The starting design was a 114-residue nanobody, modelled with all three CDR loops against a ParB/Sulfiredoxin domain-containing protein from Erysipelotrichales. The structures and binding effects described here are all predictions, and none was measured experimentally.

Target sequence: MRIIKVDISQINYQYRDYDQNLYDSVMRIGFSFPIQLIIKDNKYLCLDGHKRLSVLQDILEKNPQYKRGSQVYVLIKNNDNIRSNDCWRGRNSH

Starting nanobody: QVQLVESGGGLVQAGGSLRLSCAASGSNIENMTAGWYRQAPGKQRELVAAIRNRGGTEYADSVKGRFTLSRDNAKNTVYLQMNSLKPEDTAVYYCNVKLGGSYWGQGTQVTVSS

Here is the predicted structure of the unmutated complex.
């Protein structure tokens, strides 16, 4: 597993509602840890980070001059690294 | 990489209709601002219609009420239904999608004859 930088436009995620505290945190300090993805059928599918990506989506829509830009750090997991507790606990399956 | 393929352009008489399609690959257009621009010969490219990722749809004043922008997320495709076409609508129409970066199609010609 490695961390790389990927443009949000290349990531398949589901929009999720979020509270203002998360919006403010992302606006000020960005993401505290990488978005988790898998690769399936040559696509990046989001496992962990739907809400943070949803915040970034809205930030970029309102302020195209956002200083942190549209690229995010991602951790690419393979299918063998996807644990049942990631899906069972519902973290990022929202 | 994001790729956009436009189709549906052509020649039509004034008062007629055309439907433009823009099929996207390499991205999830549901999360992007998507729309259409046009450029007539000797003029600058102008916005025709755009649908925001979490907002309403915007139309240029000159096309409002005649053109309808829609998005089919299952097909990853944006459509522009153009009704009551006028000779002034003659232009190359370009599909555009944005989220951070901006991506453009190659354009499709629309010609409206009197």
């Amino acid at each position: 597993m490695r961390i790389i930088k990927v443009d949000i436009s290349q990531i398949n995620y589901q929009y999720r509602d979020y509270d203002q505290n998360l919006y403010d945190s992302v606006m000020r300090i960005g993401f505290s840890f990488p978005i988790q993805l898998i690769i399936k059928d040559n696509k990046y599918l989001c496992l962990d980070g739907h809400k943070r990506l949803s915040v970034l989506q809205d930030i970029l829509e309102k302020n195209p001059q956002y200083k942190r830009g549209s690229q995010v750090y991602v951790l690419i997991k393979n299918n063998d690294n996807i644990r049942s507790n990631d899906c069972w606990r519902g973290r990022n399956s929202h | 990489q994001v790729q956009l393929v436009e189709s549906g352009g052509g020649l039509v008489q004034a008062g007629g209709s055309l439907r433009l399609s823009c099929a996207a690959s390499g991205s999830n257009i549901e999360n992007m601002t998507a729309g259409w621009y046009r450029q007539a010969p000797g003029k600058q490219r102008e916005l025709v219609a755009a649908i925001r990722n979490r907002g309403g749809t915007e139309y240029a004043d000159s096309v409002k009420g005649r053109f309808t922008l829609s998005r089919d997320n299952a097909k990853n495709t944006v459509y522009l239904q153009m009704n009551s076409l006028k000779p002034e609508d003659t232009a190359v129409y370009y599909c555009n999608v944005k989220l951070g970066g901006s991506y453009w199609g190659q354009g499709t010609q629309v010609t409206v004859s009197s």

Numbering runs sequentially along each chain, without an antibody scheme. In CDR1, Asn31 rested on target Tyr13 and Thr33 hydrogen-bonded to the target's helical Glu61. In CDR2, Arg52 formed a salt bridge with that glutamate, Asn53 lay against it and target Gln57, and Arg54 packed and hydrogen-bonded with target Tyr15. In CDR3, Leu99 sat on target Ile8, Gln57 and Leu60, while Tyr103 hydrogen-bonded to target Ser9. This was the first template, the best design so far against which each variant was judged.

In round 1, with aspartate in place of Gly26 and tryptophan in place of Tyr103, the nanobody was predicted to bind about as before. Position 26 still only brushed target Ser9 and Gln10. Trp103 packed on Ser9 without the tyrosine's hydrogen bond, and Thr33 and Asn53 lost contacts with target Glu61. These interactions seemed dispensable or compensated, and the template was kept.

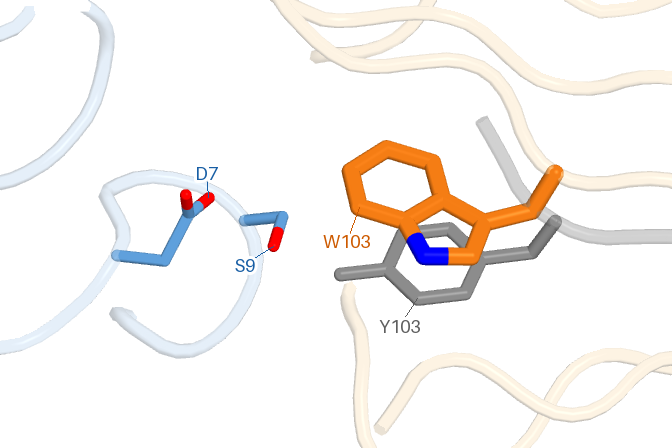
Tryptophan in place of Tyr103 near target Asp7 and Ser9, with the old side chain gray, the new one orange and target residues blue. Throughout, dashed lines are the polar contacts of just the one model drawn; a bond that most other predictions lack is treated as absent in the text.

Round 2, with aspartate in place of Asn53, valine in place of Arg54 and tryptophan in place of Gly101, was predicted to be strongly affinity-lowering. The variant could not be placed reliably on the target. An acid beside target Glu61 might be repelled, and valine could not reproduce the arginine's hydrogen bond to target Tyr15, but neither effect was isolated.

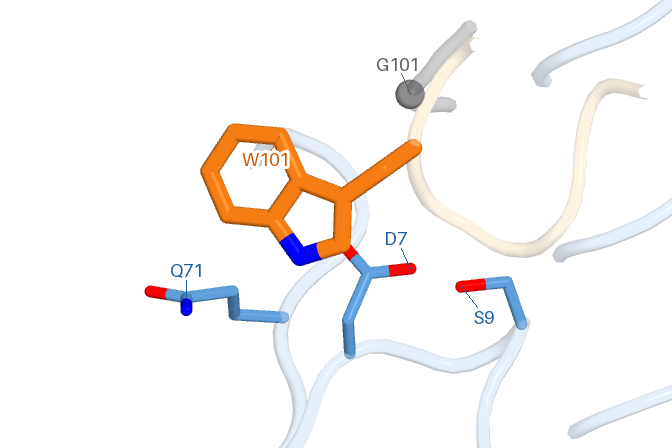
Tryptophan in place of Gly101, overlaid on the template's pose near target Asp7, Ser9 and Gln71.

Round 3 put methionine in place of Arg54 and histidine in place of Gly101, making the nanobody a looser predicted partner. Met54 left target Tyr15 to lie against Asp58 and Glu61, and Thr33 lost its hydrogen bond. His101 merely grazed the target. Giving up the Tyr15 contact, and a positive charge near acidic residues, was a plausible cost.

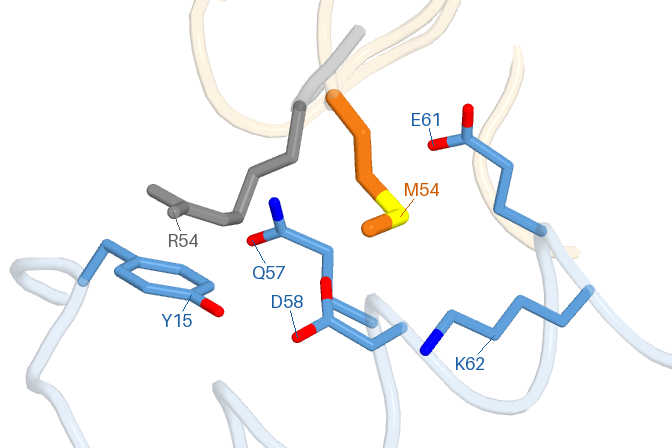
Methionine in place of Arg54, with target Tyr15, Asp58 and Glu61.

In round 4, lysine in place of Thr33 and alanine in place of Gly100 greatly weakened predicted binding. No dependable pose emerged. Lysine might seem a natural match for target Glu61, but Arg52 already paired with it, and a second long cation may have crowded the site. The alanine's share could not be separated.

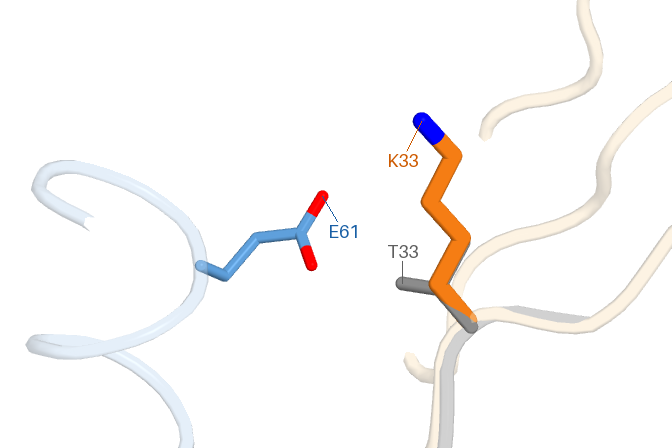
Lysine in place of Thr33, overlaid on the template's pose beside target Glu61.

Once round 5 brought asparagine in place of Ser27, leucine in place of Asn31 and threonine in place of Tyr103, the nanobody was expected to bind far more loosely. Its position was again uncertain. Leucine removed a polar group beside target Tyr13, and threonine was probably too short to reach target Ser9, though no new contacts were available to confirm either explanation.

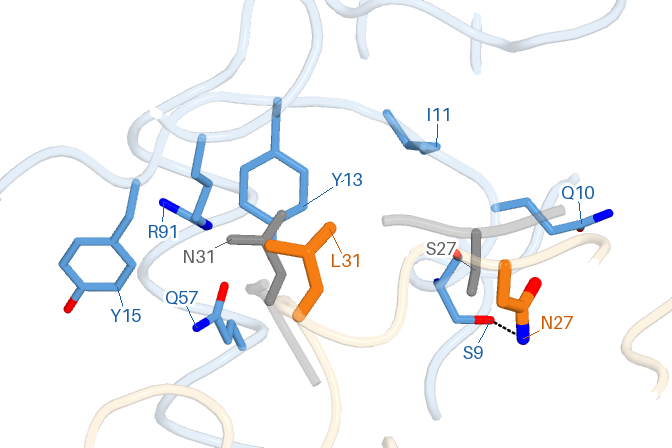
Leucine in place of Asn31 and asparagine in place of Ser27, with target Ser9, Tyr13 and Gln57.

Round 6, with alanine in place of Ser27, phenylalanine in place of Asn28 and histidine in place of Asn31, was computed to be affinity-enhancing. Where Asn28 had hardly met the target, Phe28 spread across its Gln10, Ile11, Asn12 and Lys43 and made a backbone-to-backbone hydrogen bond with Ser9. Ala27 settled on that serine. His31 kept the packing on target Tyr13, added packing on Gln57, and hydrogen-bonded to Gln57 and the Tyr13 backbone.

Asn53 also gained a hydrogen bond to target Glu61, while Thr33 and Tyr103 lost theirs. The broader CDR1 surface presumably outweighed those losses, and all three substitutions entered the template.

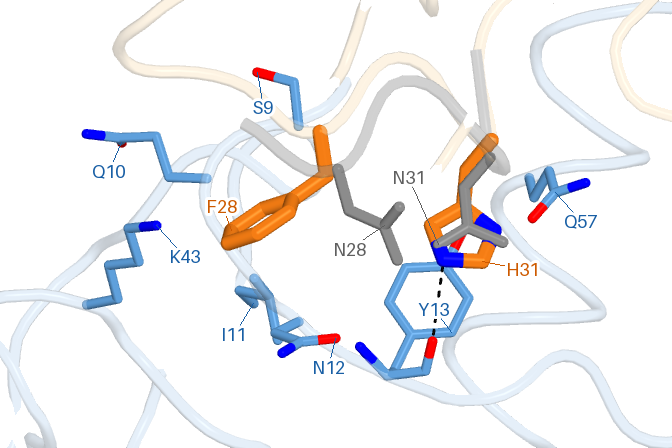
Phenylalanine in place of Asn28 and histidine in place of Asn31, with target Ser9 through Tyr13, Lys43 and Gln57.

Round 7 introduced methionine in place of Phe28, tyrosine in place of Arg54 and valine in place of Leu99, giving a much looser predicted partner. No convincing pose remained. Each substitution altered a well-engaged side chain in a different CDR, so the loss could not be assigned to any one.

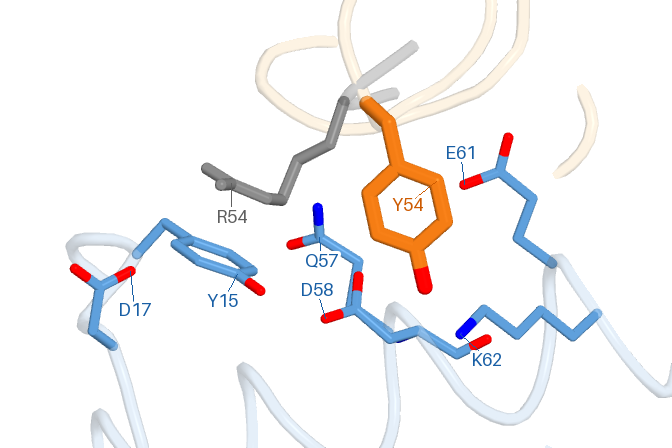
Tyrosine in place of Arg54, overlaid on the template's pose near target Tyr15, Asp17 and Asp58.

In round 8, serine in place of both Arg52 and Asn53, with methionine in place of Tyr103, weakened modelled binding. Ser52 lost the salt bridge to target Glu61, and neither it nor Met103 kept a lasting contact. Ser53, however, hydrogen-bonded to target Gln57 and Glu61. A small hydroxyl apparently fitted there, leaving the missing salt bridge as the likelier cause.

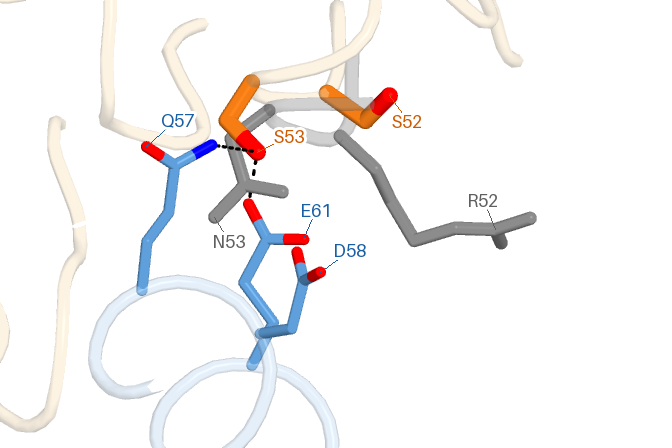
Serines in place of Arg52 and Asn53, with target Gln57, Asp58 and Glu61.

With proline in place of Gly100 and glutamate in place of Tyr103, the round 9 nanobody was predicted to bind much more loosely. Pro100 only skimmed target Pro64, Glu103 found no stable partner, and the whole nanobody shifted. His31 and Thr33 picked up contacts, but His31's side-chain hydrogen bond to target Gln57 and some CDR2 packing disappeared. Proline's rigid backbone may have reshaped CDR3, or the new acid may have been unwelcome near target Asp7.

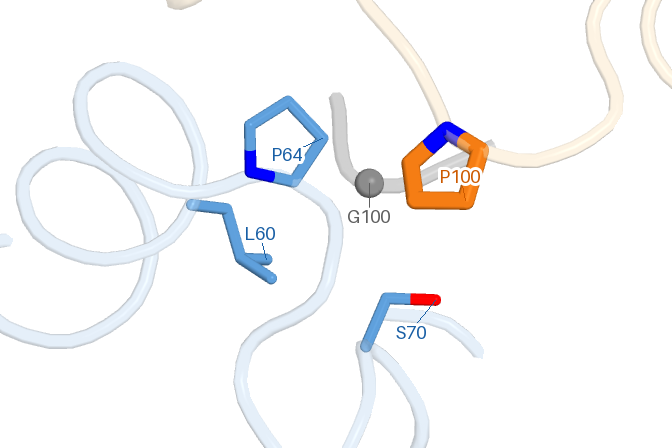
Proline in place of Gly100, with target Leu60, Pro64 and Ser70.

Round 10, with phenylalanine in place of Gly26 and leucine in place of Phe28, was modelled as sharply affinity-lowering. Phe26 remained as peripheral as the glycine. Leu28 held the backbone hydrogen bond to target Ser9 but packed only on Asn12, losing Gln10, Ile11 and Lys43. This suggested that the ring's broad face mattered beyond simple hydrophobicity.

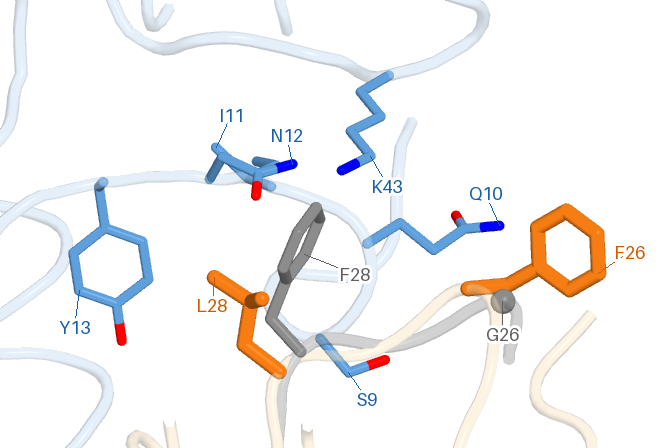
Leucine in place of Phe28 and phenylalanine in place of Gly26, with target Ser9 through Tyr13 and Lys43.

Round 11 combined leucine in place of Phe28, asparagine in place of Thr33 and lysine in place of Asn53, for a far looser predicted partner. The binding geometry was unresolved. Losing the ring could again have contributed, and lysine may have been too long for the spot against target Gln57 and Glu61.

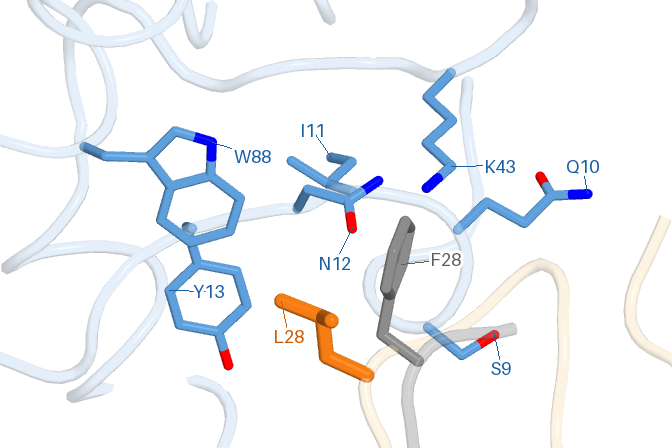
Leucine in place of Phe28, with target Ser9 through Tyr13, Lys43 and Trp88.

In round 12, isoleucine in place of Thr33 and threonine in place of Asn53 strengthened predicted binding. Thr33 had by then only grazed target Glu61, whereas Ile33 packed on it, as Leu99 now did too. Thr53 hydrogen-bonded to target Gln57 as well as Glu61, using its backbone too for the latter. It thus combined the bonding seen with serine and the packing seen with asparagine. The glutamate seemed to accept nonpolar neighbours while polar partners remained available, and both substitutions joined the template.

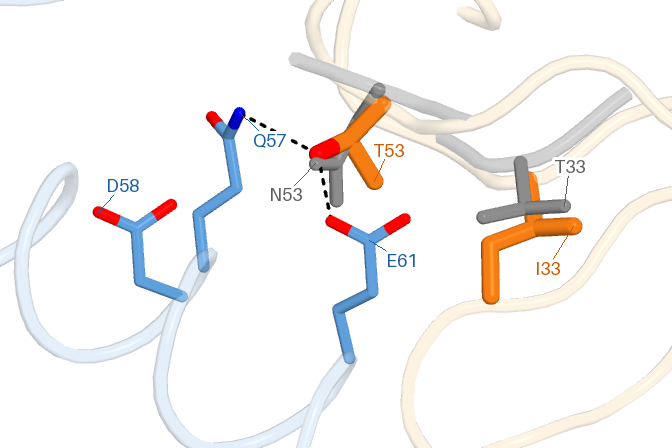
Threonine in place of Asn53 and isoleucine in place of Thr33, with target Gln57, Asp58 and Glu61.

Once round 13 placed methionine at Phe28, asparagine at His31 and histidine at Tyr103, the nanobody was expected to bind far more loosely. Met28 retained only packing on target Asn12, while Asn31 kept most of the histidine's contacts but lost the hydrogen bond to target Gln57. His103 stayed marginal. Ala27 and Met32 came away from target Ser9, and Leu99 from Glu61, suggesting a loosening that spread beyond the substituted residues.

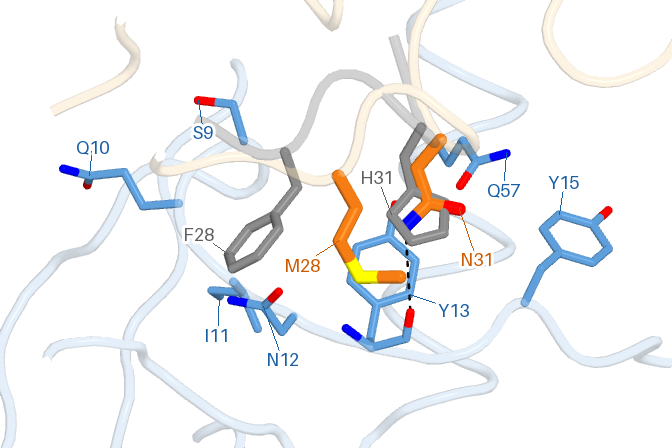
Methionine in place of Phe28 and asparagine in place of His31, with target Ser9 through Tyr13 and Gln57.

Round 14, with arginine in place of Leu99 and isoleucine in place of Tyr103, was computed to be strongly affinity-lowering. No trustworthy pose was found. Tyr103 had made little contact, so the likelier problem was a long, charged side chain where leucine had met the target's hydrophobic Ile8 and Leu60.

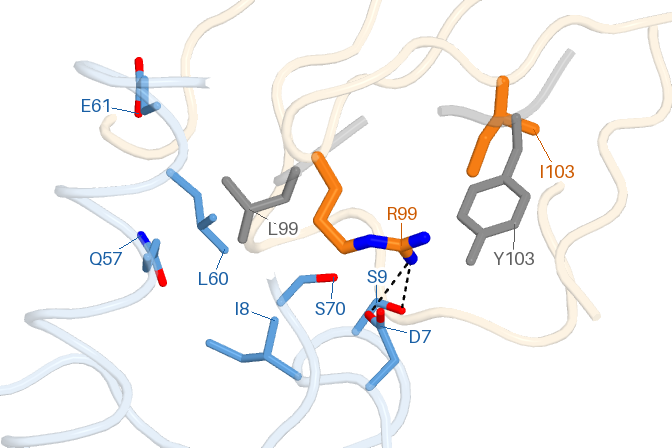
Arginine in place of Leu99 and isoleucine in place of Tyr103, with target Ile8, Ser9, Leu60 and Glu61.

Round 15 used valine in place of Phe28 and proline in place of Ile33, yielding a much looser predicted partner. This variant also lacked a settled orientation. Valine probably could not cover the ring's footprint, and proline may have distorted the backbone beside target Glu61.

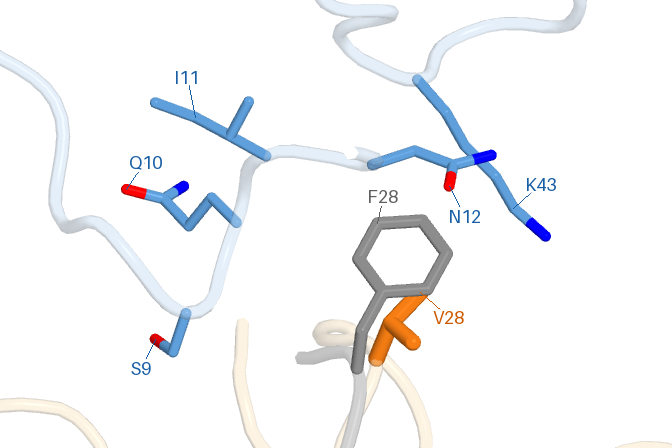
Valine in place of Phe28, overlaid on the template's pose with target Ser9 through Asn12 and Lys43.

In round 16, alanine in place of Gly100 and tyrosine in place of Gly101 strengthened modelled binding. The contacts did not explain the gain: Ala100 lightly touched target Leu60, Pro64 and Ser70, Tyr101 brushed Asp7 and Ser70, and Leu99 lost its packing on Ile8 and Gln57. Replacing two glycines may have steadied CDR3. Both were carried forward, and alanine's acceptability here pointed to Lys33 as the likelier trouble in round 4.

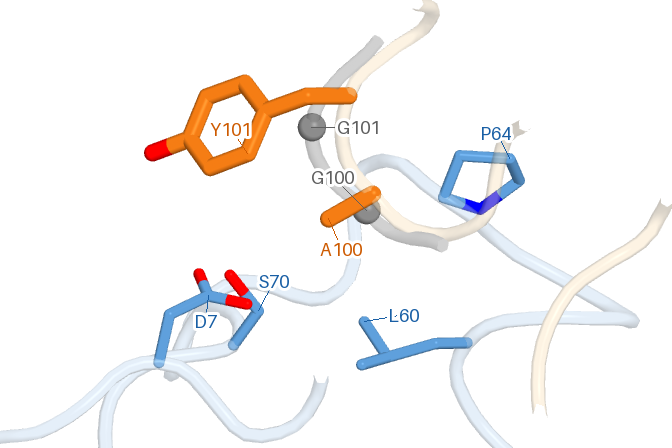
Alanine in place of Gly100 and tyrosine in place of Gly101, with target Asp7, Leu60, Pro64 and Ser70.

That variant was the best overall, with a confidently modelled interface and far stronger predicted binding than the start. It carried Ala27, Phe28, His31, Ile33, Thr53, Ala100 and Tyr101.

Final nanobody: QVQLVESGGGLVQAGGSLRLSCAASGAFIEHMIAGWYRQAPGKQRELVAAIRTRGGTEYADSVKGRFTLSRDNAKNTVYLQMNSLKPEDTAVYYCNVKLAYSYWGQGTQVTVSS

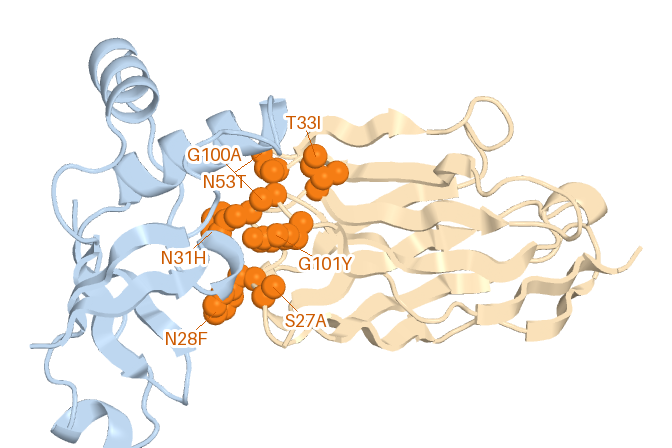
The final complex, with the target pale blue, the nanobody pale orange and side chains differing from the start as orange spheres.

Substitutions always came in groups, so individual preferences remained inferences. The predictions favored a broad aromatic ring at binder position 28 across target Gln10 to Asn12 and Lys43, with Ala27 and Met32 on target Ser9 and a hydrogen-bonding histidine at 31 bridging target Tyr13 and Gln57. Around target Glu61, they favored arginine at 52 for the salt bridge, isoleucine at 33 for packing and a small hydroxyl-bearing threonine at 53. They also favored keeping Arg54 on target Tyr15 and Leu99 on target Leu60. Alanine and tyrosine suited 100 and 101 together, although variants with tryptophan or histidine at 101 fared worse, and binder positions 26 and 103 contributed little direct contact.

The choices to avoid, as predicted, were aliphatic replacements for Phe28, loss of either CDR2 arginine, charged side chains at 33, 53 or 99, and proline at 33 or 100.